# Reading a nanobody's interface with the protease Prp

The target is the ribosomal processing cysteine protease Prp from a Candidatus Fermentithermobacillaceae bacterium: MVRARLLRKPAAVASGRAVLCGYVVEGHAGHGKHGSDIVCAAVSAISQTILFALQDILGESEVECRVEEGDMRVCIAPDKAAEEGPKALLKAFELGMRSIAHSYPQSVRIDDTGH

The starting binder is a nanobody: QVQLQESGGGLVQAGGSLRLSCAASGNISSIYAMGWYRQAPGKERELVASISLTGRTLYADSVKGRFTISRDNAKNTVYLQMNSLKPEDTAVYYCAAADLNRGPYNLLREESYLYWGQGTQVTVSS

A model of the two together, with the target as the first chain:
Amino acid sequence: MVRARLLRKPAAVASGRAVLCGYVVEGHAGHGKHGSDIVCAAVSAISQTILFALQDILGESEVECRVEEGDMRVCIAPDKAAEEGPKALLKAFELGMRSIAHSYPQSVRIDDTGH
Amino acid sequence: QVQLQESGGGLVQAGGSLRLSCAASGNISSIYAMGWYRQAPGKERELVASISLTGRTLYADSVKGRFTISRDNAKNTVYLQMNSLKPEDTAVYYCAAADLNRGPYNLLREESYLYWGQGTQVTVSS
């Protein structure tokens, strides 16, 4: 089971409204079963692509990335996340992950509670 | 498996220039960045420069304005043009490559670089 957690935090440039500013991808879908291998590839492709694009736009020092035991956490400052480029990239992550979760609900779960 | 082969090192007088090359071969489809580290005698290995697939570059403060990293994507080769060389630049220079399958996915972090060359000596005489 893979858990994709969406990180939302208040941004001053958005009048204190919570903005999508990062994500955490946890767990492993690698049970060797059919659908699970496809899910792991899709999740990795999206999460790495968005990470690399954020780094390309903002620079490595502006993008927090932590990887521990196969879990991946990516986060940027909320005011940076409200900028047009990073905002679109993070929305693309959310849409891609929600699409995977829709197609493979037994393999991927979205957590968007902010907690 | 990825192999990295450095070339272009040598002896040069202070104020001179050298160009290092690093060719990547093997299963290179997972490499997303390549760079250069250096290690002087008695010192820890340090990042010199790194370049991503899209051409985004990183430099150590000590080499900014003097060194230029570039990449030939068709040849899977990176170059380090080193100008205005100083005796302090004397070190073994290592080519390194960052792999999609190994965290932390931060080009400022040495842990991101999975593959390493054997190194090439650069000696800058005063």

The target site joins a helical surface (Gln48, Leu51, Phe52, Gln55, Asp56, Glu60, Ser61) to strand residues (Cys65, Arg66, Val67, Glu68, Met72). Numbering runs sequentially along each chain, without an antibody scheme.

Every structure and binding outcome here is computed rather than measured. Each candidate is compared with the parent, the best design so far. The first parent has no reliably modeled pose.

## Thr54→Tyr + Leu107→Arg

Should we prioritize making Thr54→Tyr + Leu107→Arg?

Prediction: Yes, binding rises. Arg107, in the binder's CDR3 loop, forms a salt bridge with target Glu60, while Tyr54 in CDR2 finds no steady partner. The charge pair is the likelier cause, though neither edit is tested alone. Both carry forward.

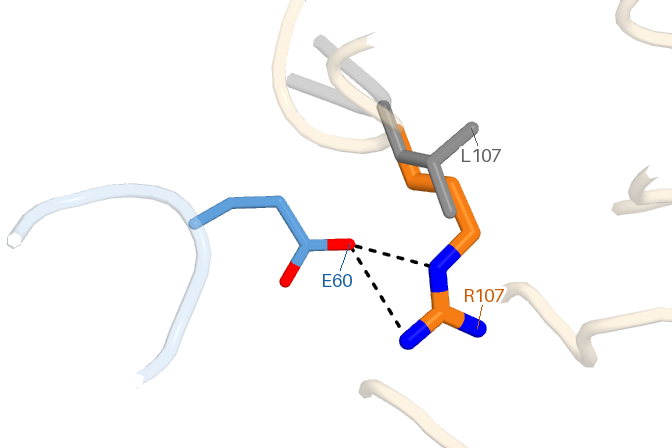
Leu107→Arg beside Glu60, with the old side chain gray, the new one orange and target residues blue. Dashes in these pictures mark polar contacts in a single prediction; some don't hold up in repeat predictions, and the text doesn't count them.

## Tyr105→Pro + Arg107→Leu

Does Tyr105→Pro + Arg107→Leu reduce affinity?

Prediction: Yes, sharply, and no reliable pose remains. The parent's Tyr105, in CDR3, nestles against target Leu51, Phe52, Val67 and Met72, with a backbone hydrogen bond to Gln55. Proline lacks both that reach and a backbone NH, while leucine cannot pair with Glu60's charge. Either could be responsible.

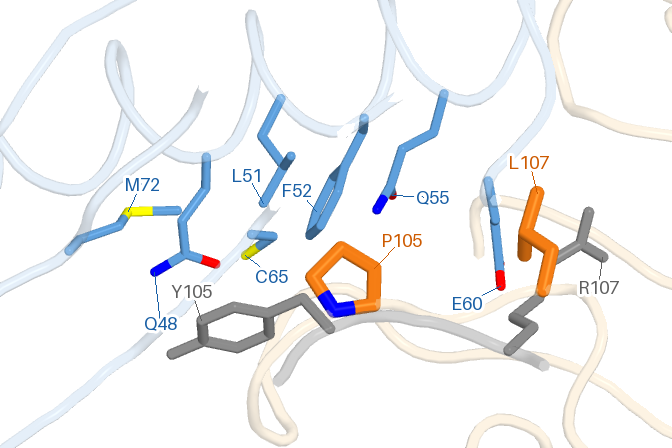
Tyr105→Pro + Arg107→Leu, with target Leu51, Phe52, Gln55 and Glu60.

## Leu58→Ser + Leu100→His + Asn106→His + Leu108→Gln

Where does Leu58→Ser + Leu100→His + Asn106→His + Leu108→Gln stand against the parent?

Prediction: Far behind, with no dependable placement. In the parent, CDR3's Leu100 rests on target Phe52, Asn106 on Glu60, and Leu108 on Glu60 and Ser61; CDR2's Leu58 grazes Glu60. Making the leucines polar may weaken packing, but we cannot single out an edit.

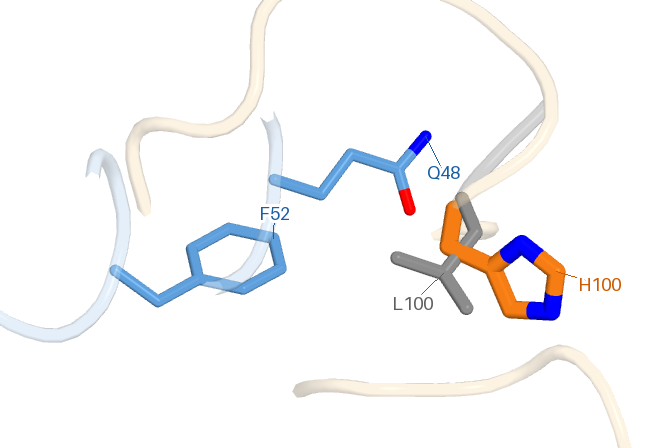
Leu100→His laid onto the parent's pose, near target Gln48 and Phe52.

## Tyr32→Phe + Arg56→Leu + Pro104→Met + Tyr105→His

Does Tyr32→Phe + Arg56→Leu + Pro104→Met + Tyr105→His reduce binding?

Prediction: Yes, greatly, leaving the pose uncertain. The parent's Arg56, in CDR2, forms salt bridges with target Asp56 and Glu60, which leucine cannot do. Histidine also brings polarity to Tyr105's hydrophobic patch. Both are suspects, although CDR1's Tyr32 (against target Phe52) and CDR3's Pro104 (brushing Cys65) change too.

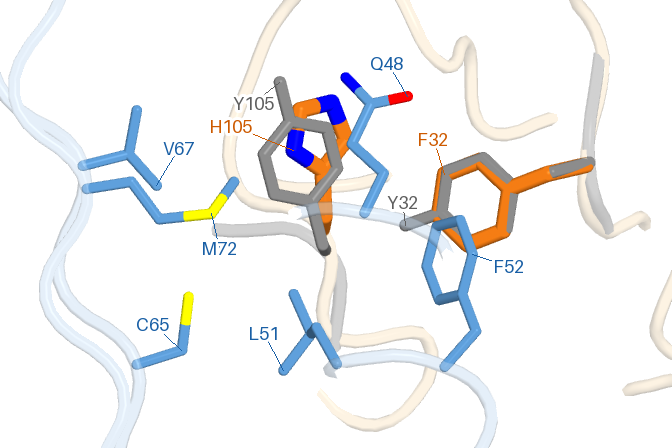
Tyr105→His + Tyr32→Phe laid onto the parent's pose, with target Leu51, Phe52, Val67 and Met72.

## Tyr105→Leu

Does Tyr105→Leu loosen the binder's hold?

Prediction: No, the hold becomes much firmer. Leucine keeps target Leu51, Val67 and the Gln55 hydrogen bond, trading Phe52 and Met72 for Cys65. Binder Tyr54 now reaches Phe52, Leu100 meets Gln48, and Gly103 bonds backbone to backbone with Val67, although Leu108 leaves Glu60. The smaller hydrophobe seems to let the loop settle against the strand. This becomes the parent.

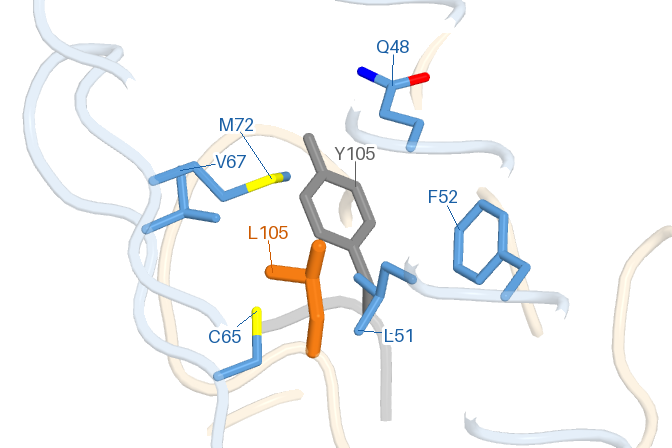
Tyr105→Leu among target Leu51, Phe52, Cys65, Val67 and Met72.

## Leu100→Thr

Does Leu100→Thr deserve priority?

Prediction: Not particularly; binding is about unchanged. Threonine keeps target Gln48 but gives up Phe52, suggesting that this aromatic contact is dispensable here. Binder Leu108 regains Glu60, while Arg107 loses its backbone hydrogen bond to it. The parent stays.

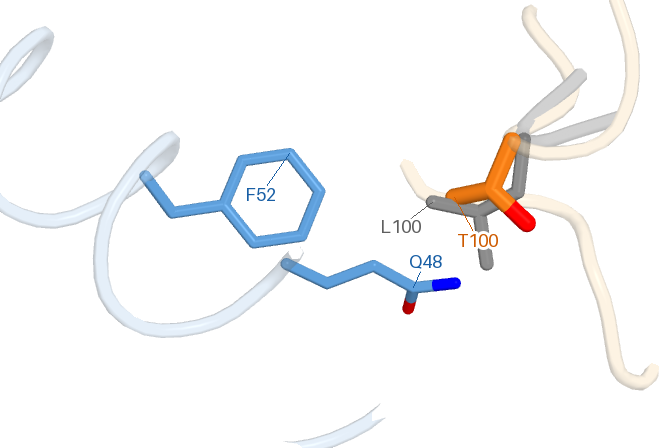
Leu100→Thr beside target Gln48 and Phe52.

## Leu105→His

Does Leu105→His lower affinity for the target?

Prediction: Yes, by a large margin. Yet histidine keeps leucine's contacts with target Leu51, Cys65, Val67 and Gln55; only binder Leu100's contact with Gln48 disappears. The contacts explain little, but burying a polar ring among hydrophobes is probably costly.

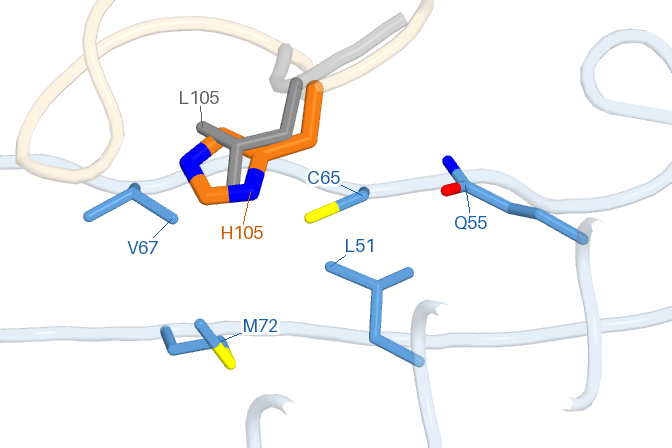
Leu105→His with target Leu51, Gln55, Cys65 and Val67.

## Tyr32→Phe + Ser52→Lys + Leu100→Thr + Arg102→Lys

How does Tyr32→Phe + Ser52→Lys + Leu100→Thr + Arg102→Lys compare with the parent?

Prediction: It comes out ahead. In CDR2, where Ser52 had no steady partner, lysine hydrogen-bonds to target Gln55 and forms a salt bridge with Asp56. Binder Phe32 stays on target Phe52, which Thr100 and Tyr54 leave, and CDR3's Lys102 skims Val67 and Glu68. The new charge pair is a plausible cause but is not isolated. All four edits carry forward.

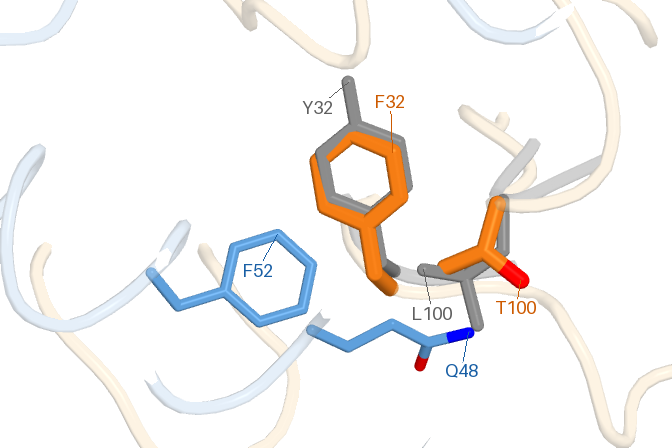
Leu100→Thr + Tyr32→Phe near target Gln48 and Phe52.

## Thr100→Ser + Pro104→Tyr

Does Thr100→Ser + Pro104→Tyr weaken binding?

Prediction: Yes, severely. Serine only grazes target Gln48 and Val67. Tyr104 leans on target Arg66, which loses its salt bridge with binder Glu111, though also an unfavorable neighbor in Arg109. Thinner packing and a disturbed loop may both contribute.

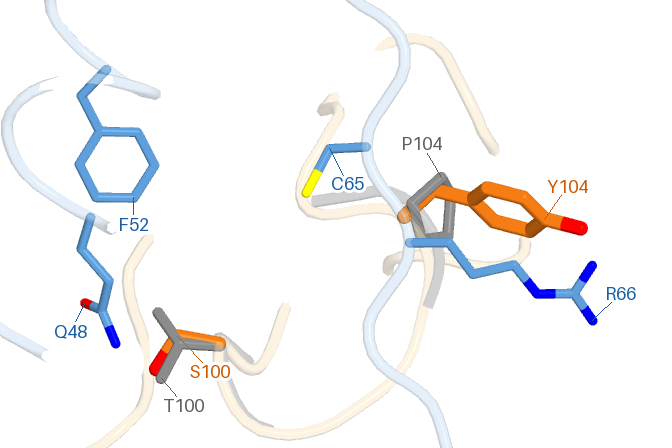
Thr100→Ser + Pro104→Tyr with target Gln48, Cys65 and Arg66.

## Thr100→Gly

Does Thr100→Gly relax the grip on the target?

Prediction: Yes, the grip weakens. A backbone hydrogen bond to target Gln48 replaces threonine's packing and apparently does not compensate. Glycine may also make the loop too flexible.

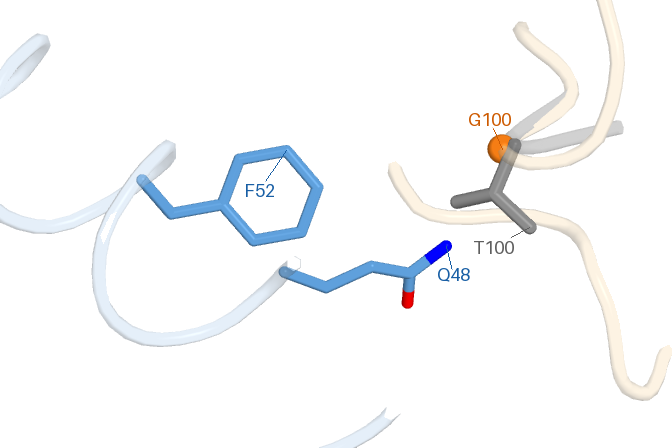
Thr100→Gly near target Gln48 and Phe52.

## Arg107→Gly

Should Arg107→Gly move up the queue?

Prediction: No, binding falls steeply. Arginine offers target Glu60 a salt bridge, packing and a backbone hydrogen bond; glycine hardly reaches it. Binder Asn106 loses its bond to Glu60's backbone, and Lys52 switches from target Asp56 to Glu60. Arg107 appears to organize this whole polar network.

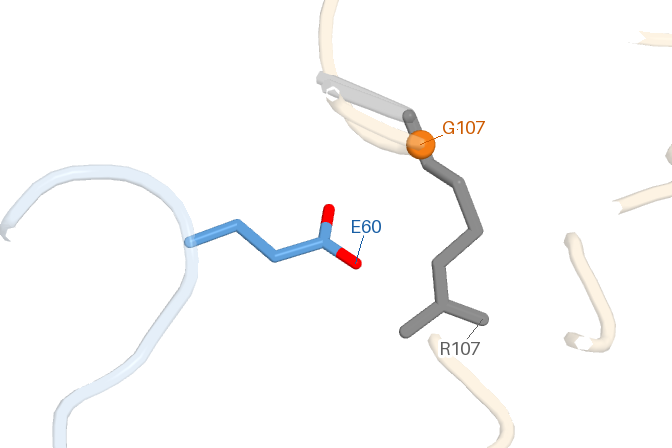
Arg107→Gly beside target Glu60.

## Lys102→Pro

Does Lys102→Pro cost affinity?

Prediction: Yes, a great deal, and no convincing pose survives. Lysine's faint contacts with target Val67 and Glu68 hardly explain this. Proline may distort the backbone beside binder Gly103, which pairs with the target strand.

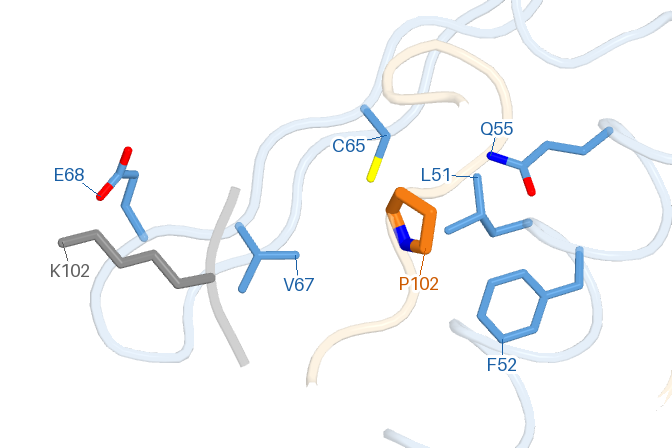
Lys102→Pro laid onto the parent's pose, near target Val67 and Glu68.

## Thr100→Ile

Where does Thr100→Ile place relative to the parent?

Prediction: About level, so threonine stays. Isoleucine keeps target Gln48 and adds Phe52. As with leucine, reaching that ring brings no evident benefit; packing against Gln48 seems sufficient.

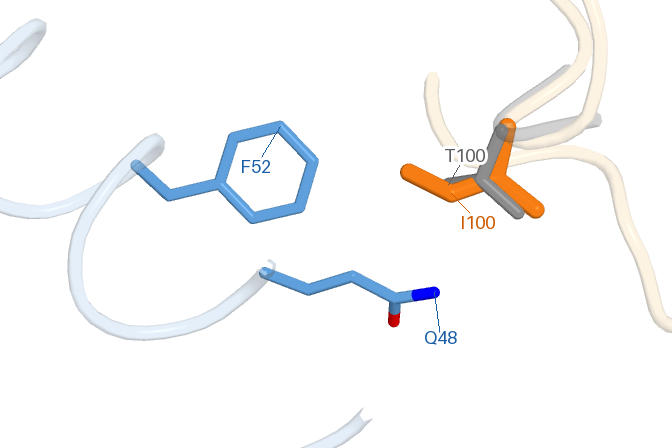
Thr100→Ile beside target Gln48 and Phe52.

## Pro104→Ala

Does Pro104→Ala diminish binding?

Prediction: Yes, it does. Proline lightly touches target Cys65 and Arg66, and alanine keeps only Cys65. With so little contact at stake, proline's value may lie in stiffening the turn between binder Gly103 and Leu105.

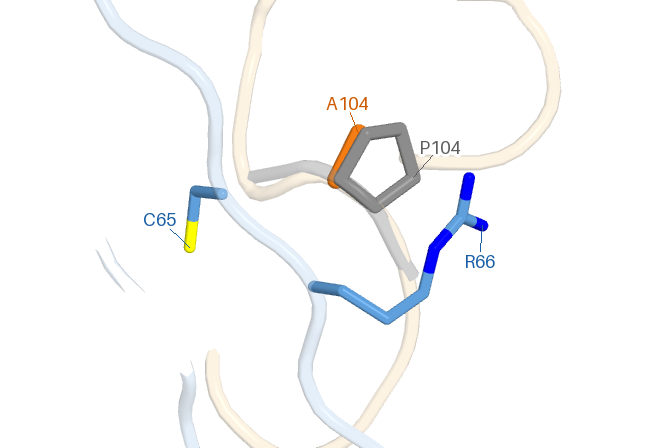
Pro104→Ala beside target Cys65 and Arg66.

## Leu53→Phe

Does Leu53→Phe make the hold less secure?

Prediction: No, the hold tightens. CDR2's Leu53 has no steady target contact, whereas phenylalanine lies against target Phe52. Neighboring Tyr54 now also meets Phe52, and both contacts and hydrogen-bonds to target Asp56. The added ring seems to draw CDR2 onto the helix. This becomes the parent.

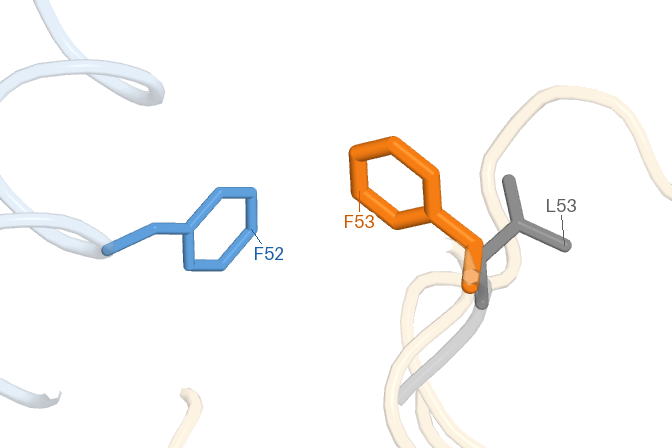
Leu53→Phe beside target Phe52.

## Lys52→Tyr + Phe53→Trp + Arg56→Val + Leu105→Arg

Should we put Lys52→Tyr + Phe53→Trp + Arg56→Val + Leu105→Arg first?

Prediction: No, binding drops heavily and the pose becomes unreliable. Binder Lys52 and Arg56 both engage target Asp56, and their replacements are uncharged. Tryptophan may crowd target Phe52, while Arg105 brings charge to the patch of Leu51, Cys65 and Val67. Any of these could contribute.

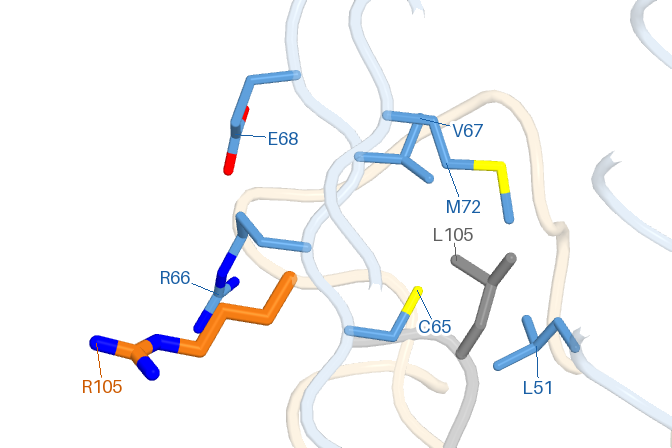
Leu105→Arg laid onto the parent's pose, near target Leu51, Cys65 and Val67.

## The design as a whole

The best design carries Tyr32→Phe + Ser52→Lys + Leu53→Phe + Thr54→Tyr + Leu100→Thr + Arg102→Lys + Tyr105→Leu + Leu107→Arg. It has a confidently modeled interface and is predicted to bind far better than the start.

Its sequence is: QVQLQESGGGLVQAGGSLRLSCAASGNISSIFAMGWYRQAPGKERELVASIKFYGRTLYADSVKGRFTISRDNAKNTVYLQMNSLKPEDTAVYYCAAADTNKGPLNRLREESYLYWGQGTQVTVSS

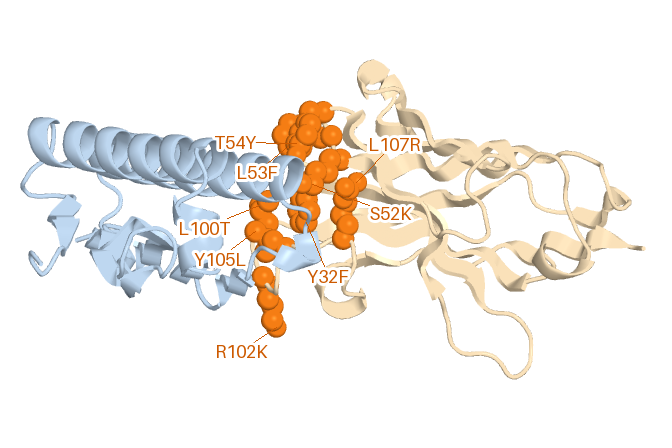
The whole complex, with the target pale blue, the binder pale orange and side chains that differ from the start as orange spheres.

## What this target wants

The predictions favor a compact hydrophobe, leucine, at binder position 105, against target Leu51, Cys65 and Val67. They favor arginine at 107 for Glu60, and aromatic rings at binder 32, 53 and 54 around target Phe52, with 53 the best supported. Binder Lys52 and Arg56 suit the acidic target Asp56, although neither is tested alone.

Position 100 accepts threonine, leucine or isoleucine against target Gln48. Binder Gly103 and Pro104 fit along the strand, where Glu111 pairs with target Arg66.

The predictions argue against histidine at 105, proline at 102, alanine at 104, and glycine at 100 or 107. Even residues that scarcely touch the target can matter, probably because they shape the loop that does.